Engineer: A tryptophan on a loop of our target, a DUF6876 domain-containing protein from Cyanophyceae, sits among side chains from the first and third helices of a 63-residue minibinder.

The target sequence is: MKIYIEVKVVESVEKINAKFKQLIGSDVIYQHWLGMRYTSGIKYLAEAAECFWLLDAIASHQNPYLLSNPQLQEFQIWRLVVQDKSGILICELDTNQEVMRQEIPYTNFPLPHIKLYLVQKVLLLPNEY

The starting binder is: DEEEELELKSKFALKMLEVMSKKKTNKLTEEDMEEIYKEVMPDRIEEFEEFYEELKKYYGENN

The predicted pose of the binder on its target:
């Protein structure tokens, strides 16, 4: 599972980053129906990995309890860890500083791990940070 | 009421994720979404079709 999936992830992320660089001049930013904003790179990821549910989950947590911490209003790390078709969605203040987690009883997300950044209320791919 | 609206919509989104997990799918039917809507927003059932059409537009399905 390690090499095959890593190659697919790296190639997909690199394709997303290349396309995002082409779109930076257009300044295209999308808005989730819960109000969270995200890049065209994130939109492509959501379509390619069929993971709009991940955007839904992250957006649903942008609430007064999480955002009572001013640091989280400006910067959040989101990680999805998948094992045996179940997952844990984790929000961190900084590397290894977990502030919340949500269990995902079933997911067919194709990777064992993904990390996303929410910066100034815009969800980004790792290579866009 | 703007804050209440967002809270109800967030509940709807979290319930969608729960149902997707139970059905082991990344896609829900209109019937699935209507059942969730009735559970989360029982006092607003007549607004479901408009809400559903907005979500279809967002997810990039047939408008």
């Amino acid at each position: 599972m390690k090499i095959y999936i890593e190659v697919k992830v790296v190639e997909s992320v690199e394709k997303i980053n290349a396309k995002f660089k082409q779109l930076i001049g257009s300044d295209v930013i999308y808005q989730h129906w819960l109000g969270m904003r995200y890049t065209s790179g994130i939109k492509y990821l959501a379509e390619a990995a069929e993971c709009f549910w991940l955007l839904d989950a992250i957006a649903s947590h942008q609430n007064p309890y999480l955002l009572s911490n001013p640091q989280l209003q400006e910067f959040q790390i989101w990680r999805l860890v998948v094992q045996d078709k179940s997952g844990i969605l984790i929000c961190e203040l900084d590397t290894n500083q977990e502030v919340m987690r949500q269990e995902i009883p079933y997911t067919n997300f194709p990777l064992p791990h993904i990390k996303l950044y929410l910066v100034q209320k815009v969800l980004l791919l790792p290579n866009e940070y | 009421d703007e804050e209440e609206e967002l809270e109800l919509k967030s509940k709807f989104a979290l319930k969608m994720l729960e149902v997707m997990s139970k059905k082991k799918t990344n896609k829900l039917t209109e019937e699935d979404m209507e059942e969730i809507y009735k559970e989360v927003m029982p006092d607003r059932i007549e607004e479901f079709e408009e809400f559903y059409e907005e979500l279809k537009k967002y997810y990039g399905e047939n408008n």

How do they fit together?

Analyst: All the structures and outcomes here are computed predictions, and none is a laboratory measurement. That tryptophan is target W33. Binder K9, A13, F51, L55 and Y58 surround it, and Y59 hydrogen bonds to it. Binder helix 1 also runs along a helical stretch of the target that includes W53, A57 and S60, and the loop after helix 1 reaches target E50, Y106 and N108. Each round makes a mutation in the best design so far and is judged against that design.

Engineer: What does L55F, in binder helix 3, do?

Analyst: It is predicted to destabilize the complex severely, so leucine stays. Either side chain rests against target W33, but with phenylalanine, binder Y58 loses its hydrogen bond to target Y38, while binder K9 gains contact with target L34. The larger, rigid ring may disturb the arrangement around the tryptophan.

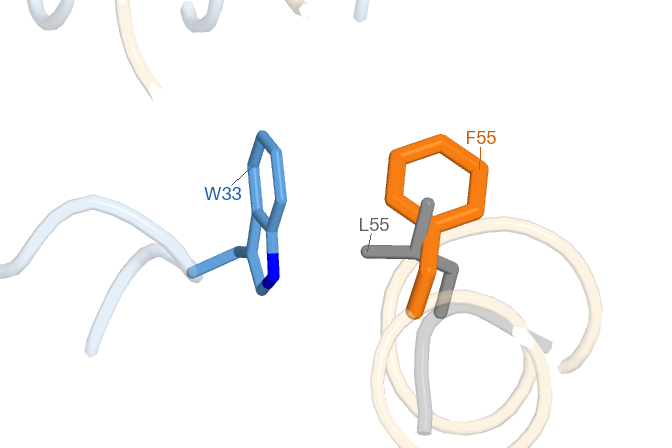
Binder L55F beside target W33, with the old side chain in gray, the new one in orange and target residues in blue. The close-ups each come from a single predicted structure, whose polar contacts are dashed; the text goes by what most predictions agree on, which may be fewer bonds.

Engineer: And E3K, near the start of helix 1?

Analyst: It scores level with the starting design and is not kept. The glutamate only grazes target P64, and the lysine finds no lasting partner. Reversing a charge at this fringe seems to matter little.

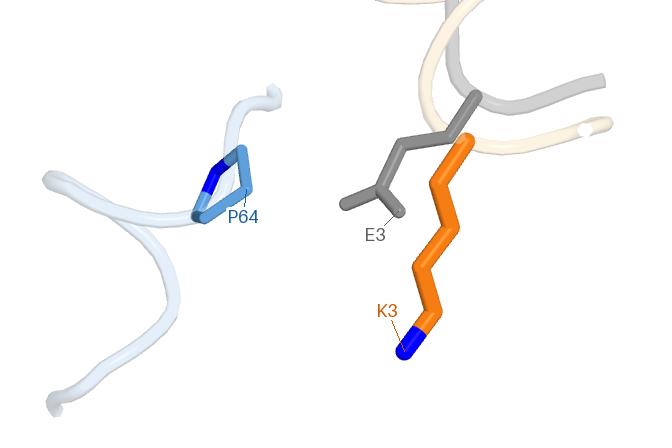
Binder E3K with target P64.

Engineer: How about E31K, in helix 2?

Analyst: That is a predicted gain, and it becomes the best design so far. Neither residue has a steady contact with the target. Elsewhere, binder Y59 settles against target W33, and binder N26 loses its hydrogen bond to the backbone of target E50. An indirect effect of charge is possible, but the contacts do not explain the gain.

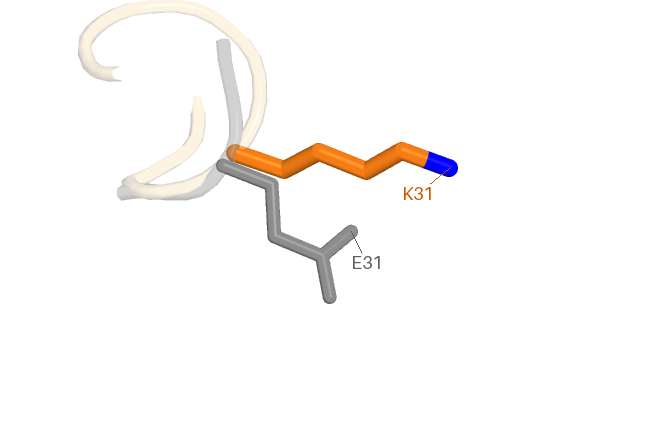
Binder E31K, with no target residue near enough to show.

Engineer: What happens with L17I, in helix 1?

Analyst: It is predicted to stabilize the complex and is carried forward with E31K. Leucine lies against target W53 and A57; isoleucine keeps both and also reaches D56. Contacts of binder S21 with target P105 and binder Y59 with target W33 loosen. Isoleucine is the same size as leucine but branches closer to the backbone, which may fit this face of the target helix more snugly.

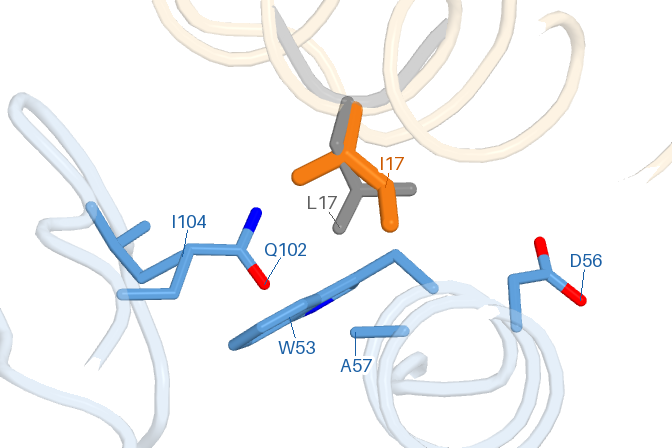
Binder L17I among target W53, D56, A57, Q102 and I104.

Engineer: What about K24G, in the loop after helix 1?

Analyst: The predicted loss is large, and lysine stays. Its long side chain lies against target Y106, which glycine hardly reaches. Binder I17 also loses target W53, although binder S21 regains target P105. Removing the side chain probably uncovers the tyrosine, and glycine may make the loop too flexible as well.

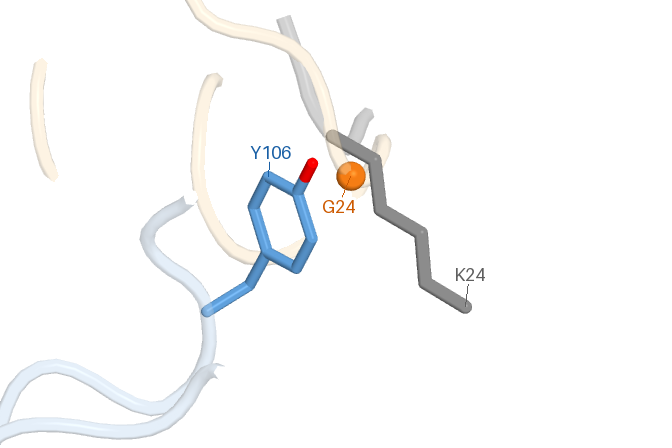
Binder K24G beside target Y106.

Engineer: And N26M, in the same loop?

Analyst: It scores below the best design so far and is dropped. Asparagine hydrogen bonds to target N108, whereas methionine leans on target W53. Meanwhile binder M20 loses its own contact with W53, and binder N62 parts from target K43. The new methionine appears to give up a polar bond just to compete for a surface already covered.

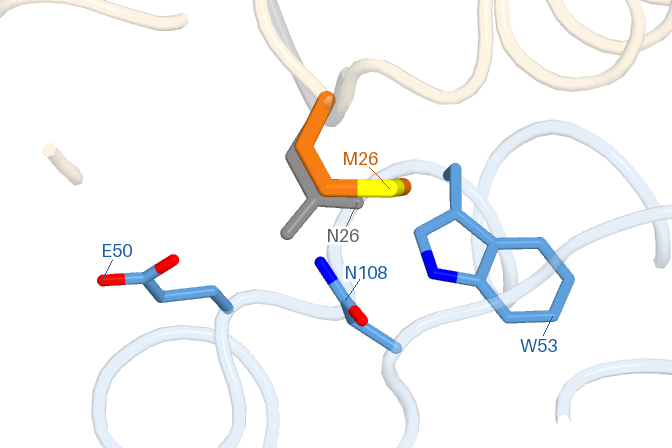
Binder N26M with target E50, W53 and N108.

Engineer: How does K24R fare?

Analyst: The predicted effect is neutral, so K24 remains. Arginine lies against target Y106 as lysine does, though binder Y58 loses touch with target F52. Taken with the glycine result, this suggests that the position needs a long side chain to cover the tyrosine, and either will serve.

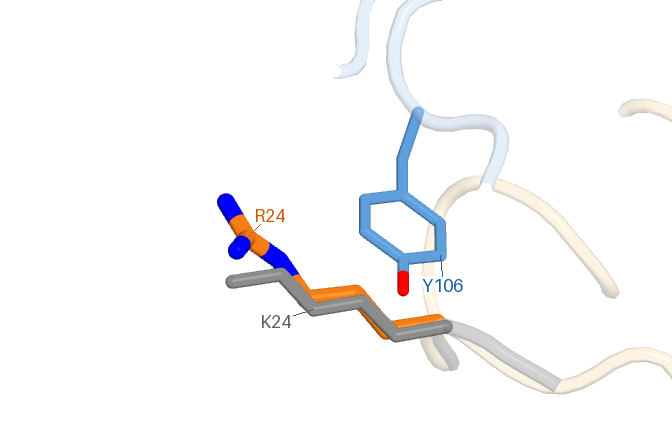
Binder K24R beside target Y106.

Engineer: What does L14Q do in helix 1?

Analyst: The predicted effect is positive, and it joins L17I and E31K in the best design so far. Leucine simply rests on target S60 and H61, while glutamine hydrogen bonds to both and to Q102. Its amide can donate and accept hydrogen bonds, which plausibly suits this polar patch better than a hydrocarbon does.

Other shifts may contribute. Binder N26 now touches and hydrogen bonds to target E50, and binder Y58 closes against target Y38. In exchange, binder I17 loses target W53 and binder N62 loses target K43.

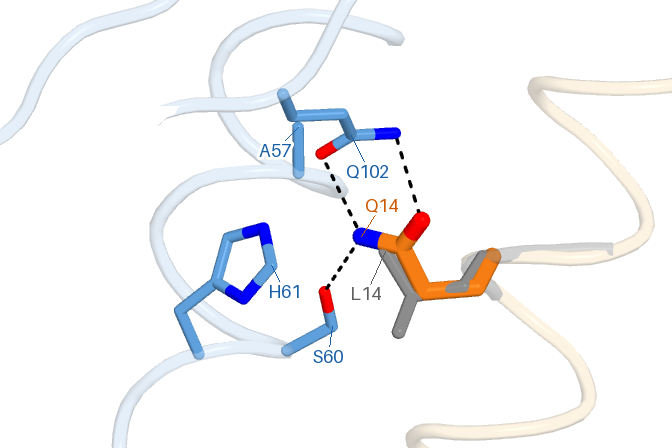
Binder L14Q with target A57, S60, H61 and Q102.

Engineer: And F12Y, in that same helix?

Analyst: There is no appreciable predicted change, and it is not adopted. Both rings only brush target W33, and the added hydroxyl picks up no bond to the target.

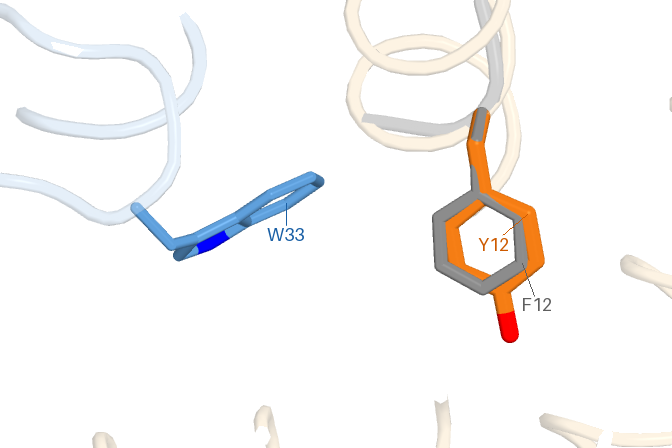
Binder F12Y near target W33.

Engineer: What about E61W, toward the end of helix 3?

Analyst: It scores about even with the best design so far and is left out. Glutamate skims target K43, and tryptophan makes no persistent contact, so its large ring seems to go unused. Farther away, binder M20 loses target W53, and the hydrogen bond from binder N26 to target E50 moves to that residue's backbone.

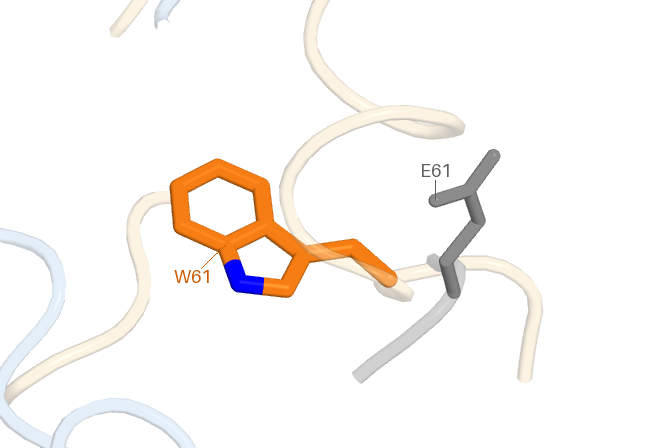
Binder E61W, with the old binder overlaid on the new pose and no target residue near enough to show.

Engineer: Back in helix 1, how does Q14R compare?

Analyst: It brings neither a predicted gain nor a loss, so glutamine stays. Arginine replaces the bonds to target S60, H61 and Q102 with a hydrogen bond to the S60 backbone and close contact with that residue. Packing of binder N26 on target E50 and binder Y58 on target Y38 also lapses. Glutamine's exact network therefore looks dispensable; what both residues offer over leucine is the ability to hydrogen bond here.

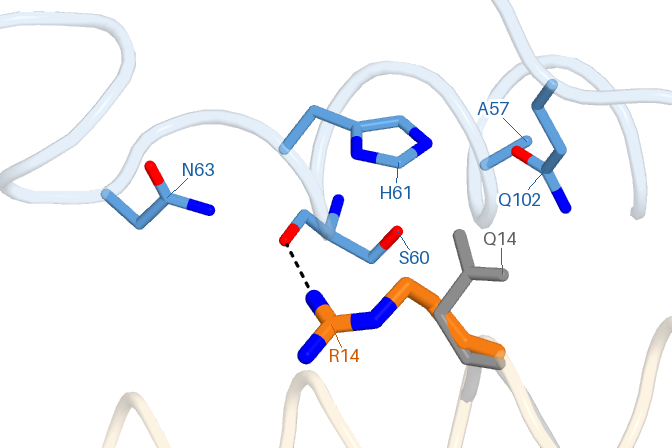
Binder Q14R with target A57, S60, H61, N63 and Q102.

Engineer: What happens with S21F, late in helix 1?

Analyst: It is predicted to destabilize the complex, and serine is retained. Serine hydrogen bonds to the backbone of target Y106, while phenylalanine spreads over target W53, I104, P105 and Y106. Its neighbors pay for that reach: binder M20 loses W53, and binder N26 loses its packing against target E50 and its bond to target N108. The ring may be wedging this end of the interface apart.

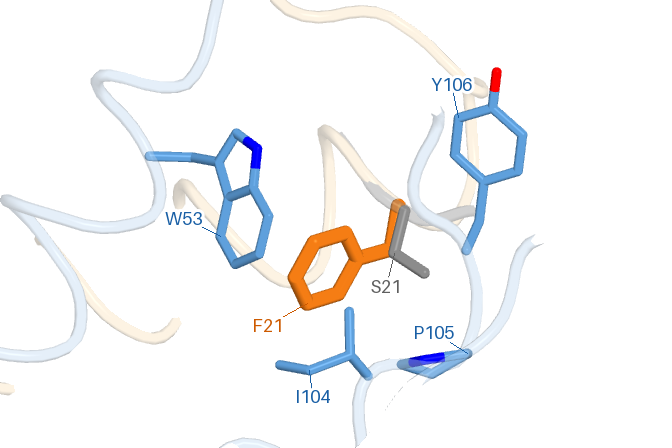
Binder S21F among target W53, I104, P105 and Y106.

Engineer: And T25L, in the loop?

Analyst: The prediction is essentially unchanged, so threonine stays. It makes only glancing contact with target Y106, and leucine holds none. The extra hydrophobic surface apparently has nothing to cover.

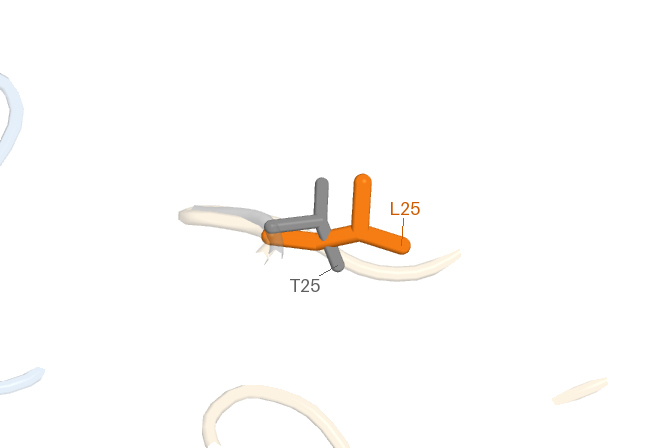
Binder T25L, with no target residue near enough to show.

Engineer: How does S21A do?

Analyst: It scores on a par with the best design so far and is not taken up. Alanine gives up the bond to the target Y106 backbone but nestles against P105 and Y106. Binder N26 switches its bond with target E50 to the backbone, and binder Y58 eases away from target Y38. Since alanine is tolerated and phenylalanine is not, small size probably matters more here than the hydroxyl.

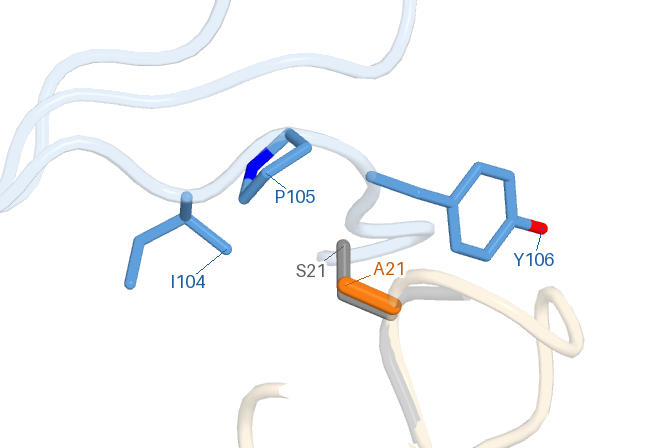
Binder S21A with target I104, P105 and Y106.

Engineer: What about E61G, in helix 3?

Analyst: The predicted effect is negligible, and glutamate remains. Only the faint contact with target K43 disappears. With both tryptophan and glycine tolerated, this position seems to contribute little to the interface.

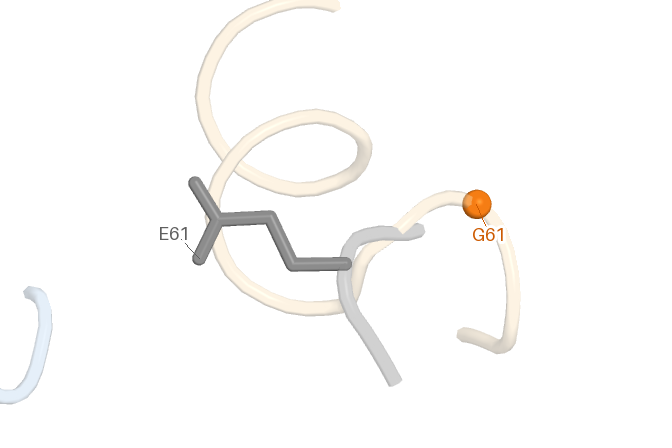
Binder E61G, with the old binder overlaid on the new pose and no target residue near enough to show.

Engineer: What does I17Y do in helix 1?

Analyst: It scores far below the best design so far and is discarded. Isoleucine sits against target D56 and A57, but tyrosine leaves them for target I104. Binder S21 picks up target P105, yet binder M20 loses target W53, and binder N26 loses its packing against target E50 and its bond to N108. The same losses accompany S21F, which suggests that a bulky ring at either position displaces the neighboring side chains.

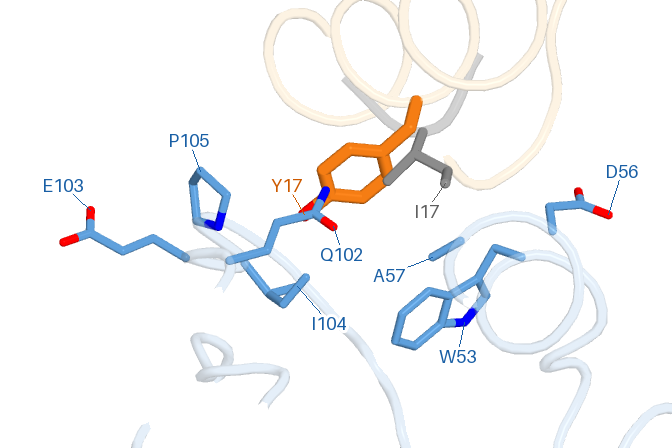
Binder I17Y with surrounding target residues including W53, D56, A57 and I104.

Engineer: And Y58W, in helix 3?

Analyst: The two designs score about alike, so tyrosine stays. Both rings contact target H32, W33, Y38 and F52. Tyrosine hydrogen bonds to target Y38, whereas tryptophan bonds to the backbone of target Q31, and binder N26 loses its hold on target E50. This site seems able to take either aromatic ring with its polar group.

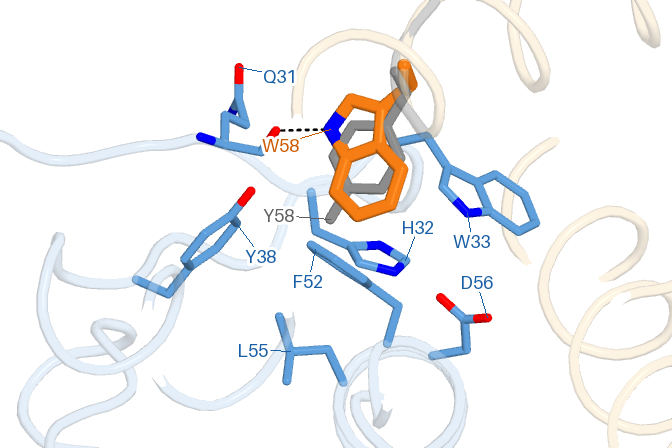
Binder Y58W with surrounding target residues including Q31, H32, W33, Y38 and F52.

Engineer: Which design comes out best overall?

Analyst: The one carrying L14Q/L17I/E31K. It scores far above the starting design, and its interface is predicted with confidence.

Its sequence is: DEEEELELKSKFAQKMIEVMSKKKTNKLTEKDMEEIYKEVMPDRIEEFEEFYEELKKYYGENN

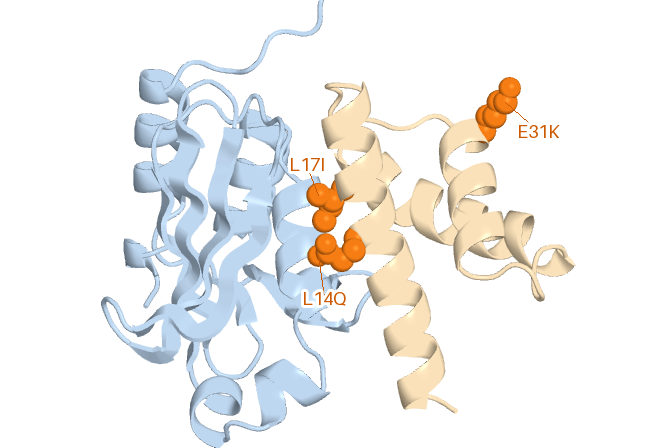
The whole final complex, with the target in pale blue, the binder in pale orange and the L14Q/L17I/E31K side chains as orange spheres.

Engineer: So what does this target want from a binder?

Analyst: The predictions favor a close-fitting enclosure for target W33, formed by binder K9, A13, F51, L55, Y58 and Y59. Within it, leucine is strongly preferred to phenylalanine at 55, and 58 accepts tyrosine or tryptophan. The case for the others rests on modelled contacts alone.

Along binder helix 1, they favor a hydrogen-bonding side chain at 14, glutamine or arginine, near target S60, and a compact, branched isoleucine at 17 against target D56 and A57. Binder M20 covers target W53, and position 21 does best small, as serine or alanine. In the binder loop, they favor lysine or arginine at 24 over target Y106, and asparagine at 26 to bond with target E50 and N108. Lysine at binder 31 is also favored, for no clear structural reason.

They argue against bulky rings at binder 17, 21 and 55, glycine at 24 and methionine at 26, while the mutations at peripheral positions 3, 12, 25 and 61 make little difference. A larger side chain can touch more of this target and still bring a predicted loss, so check what its neighbors give up.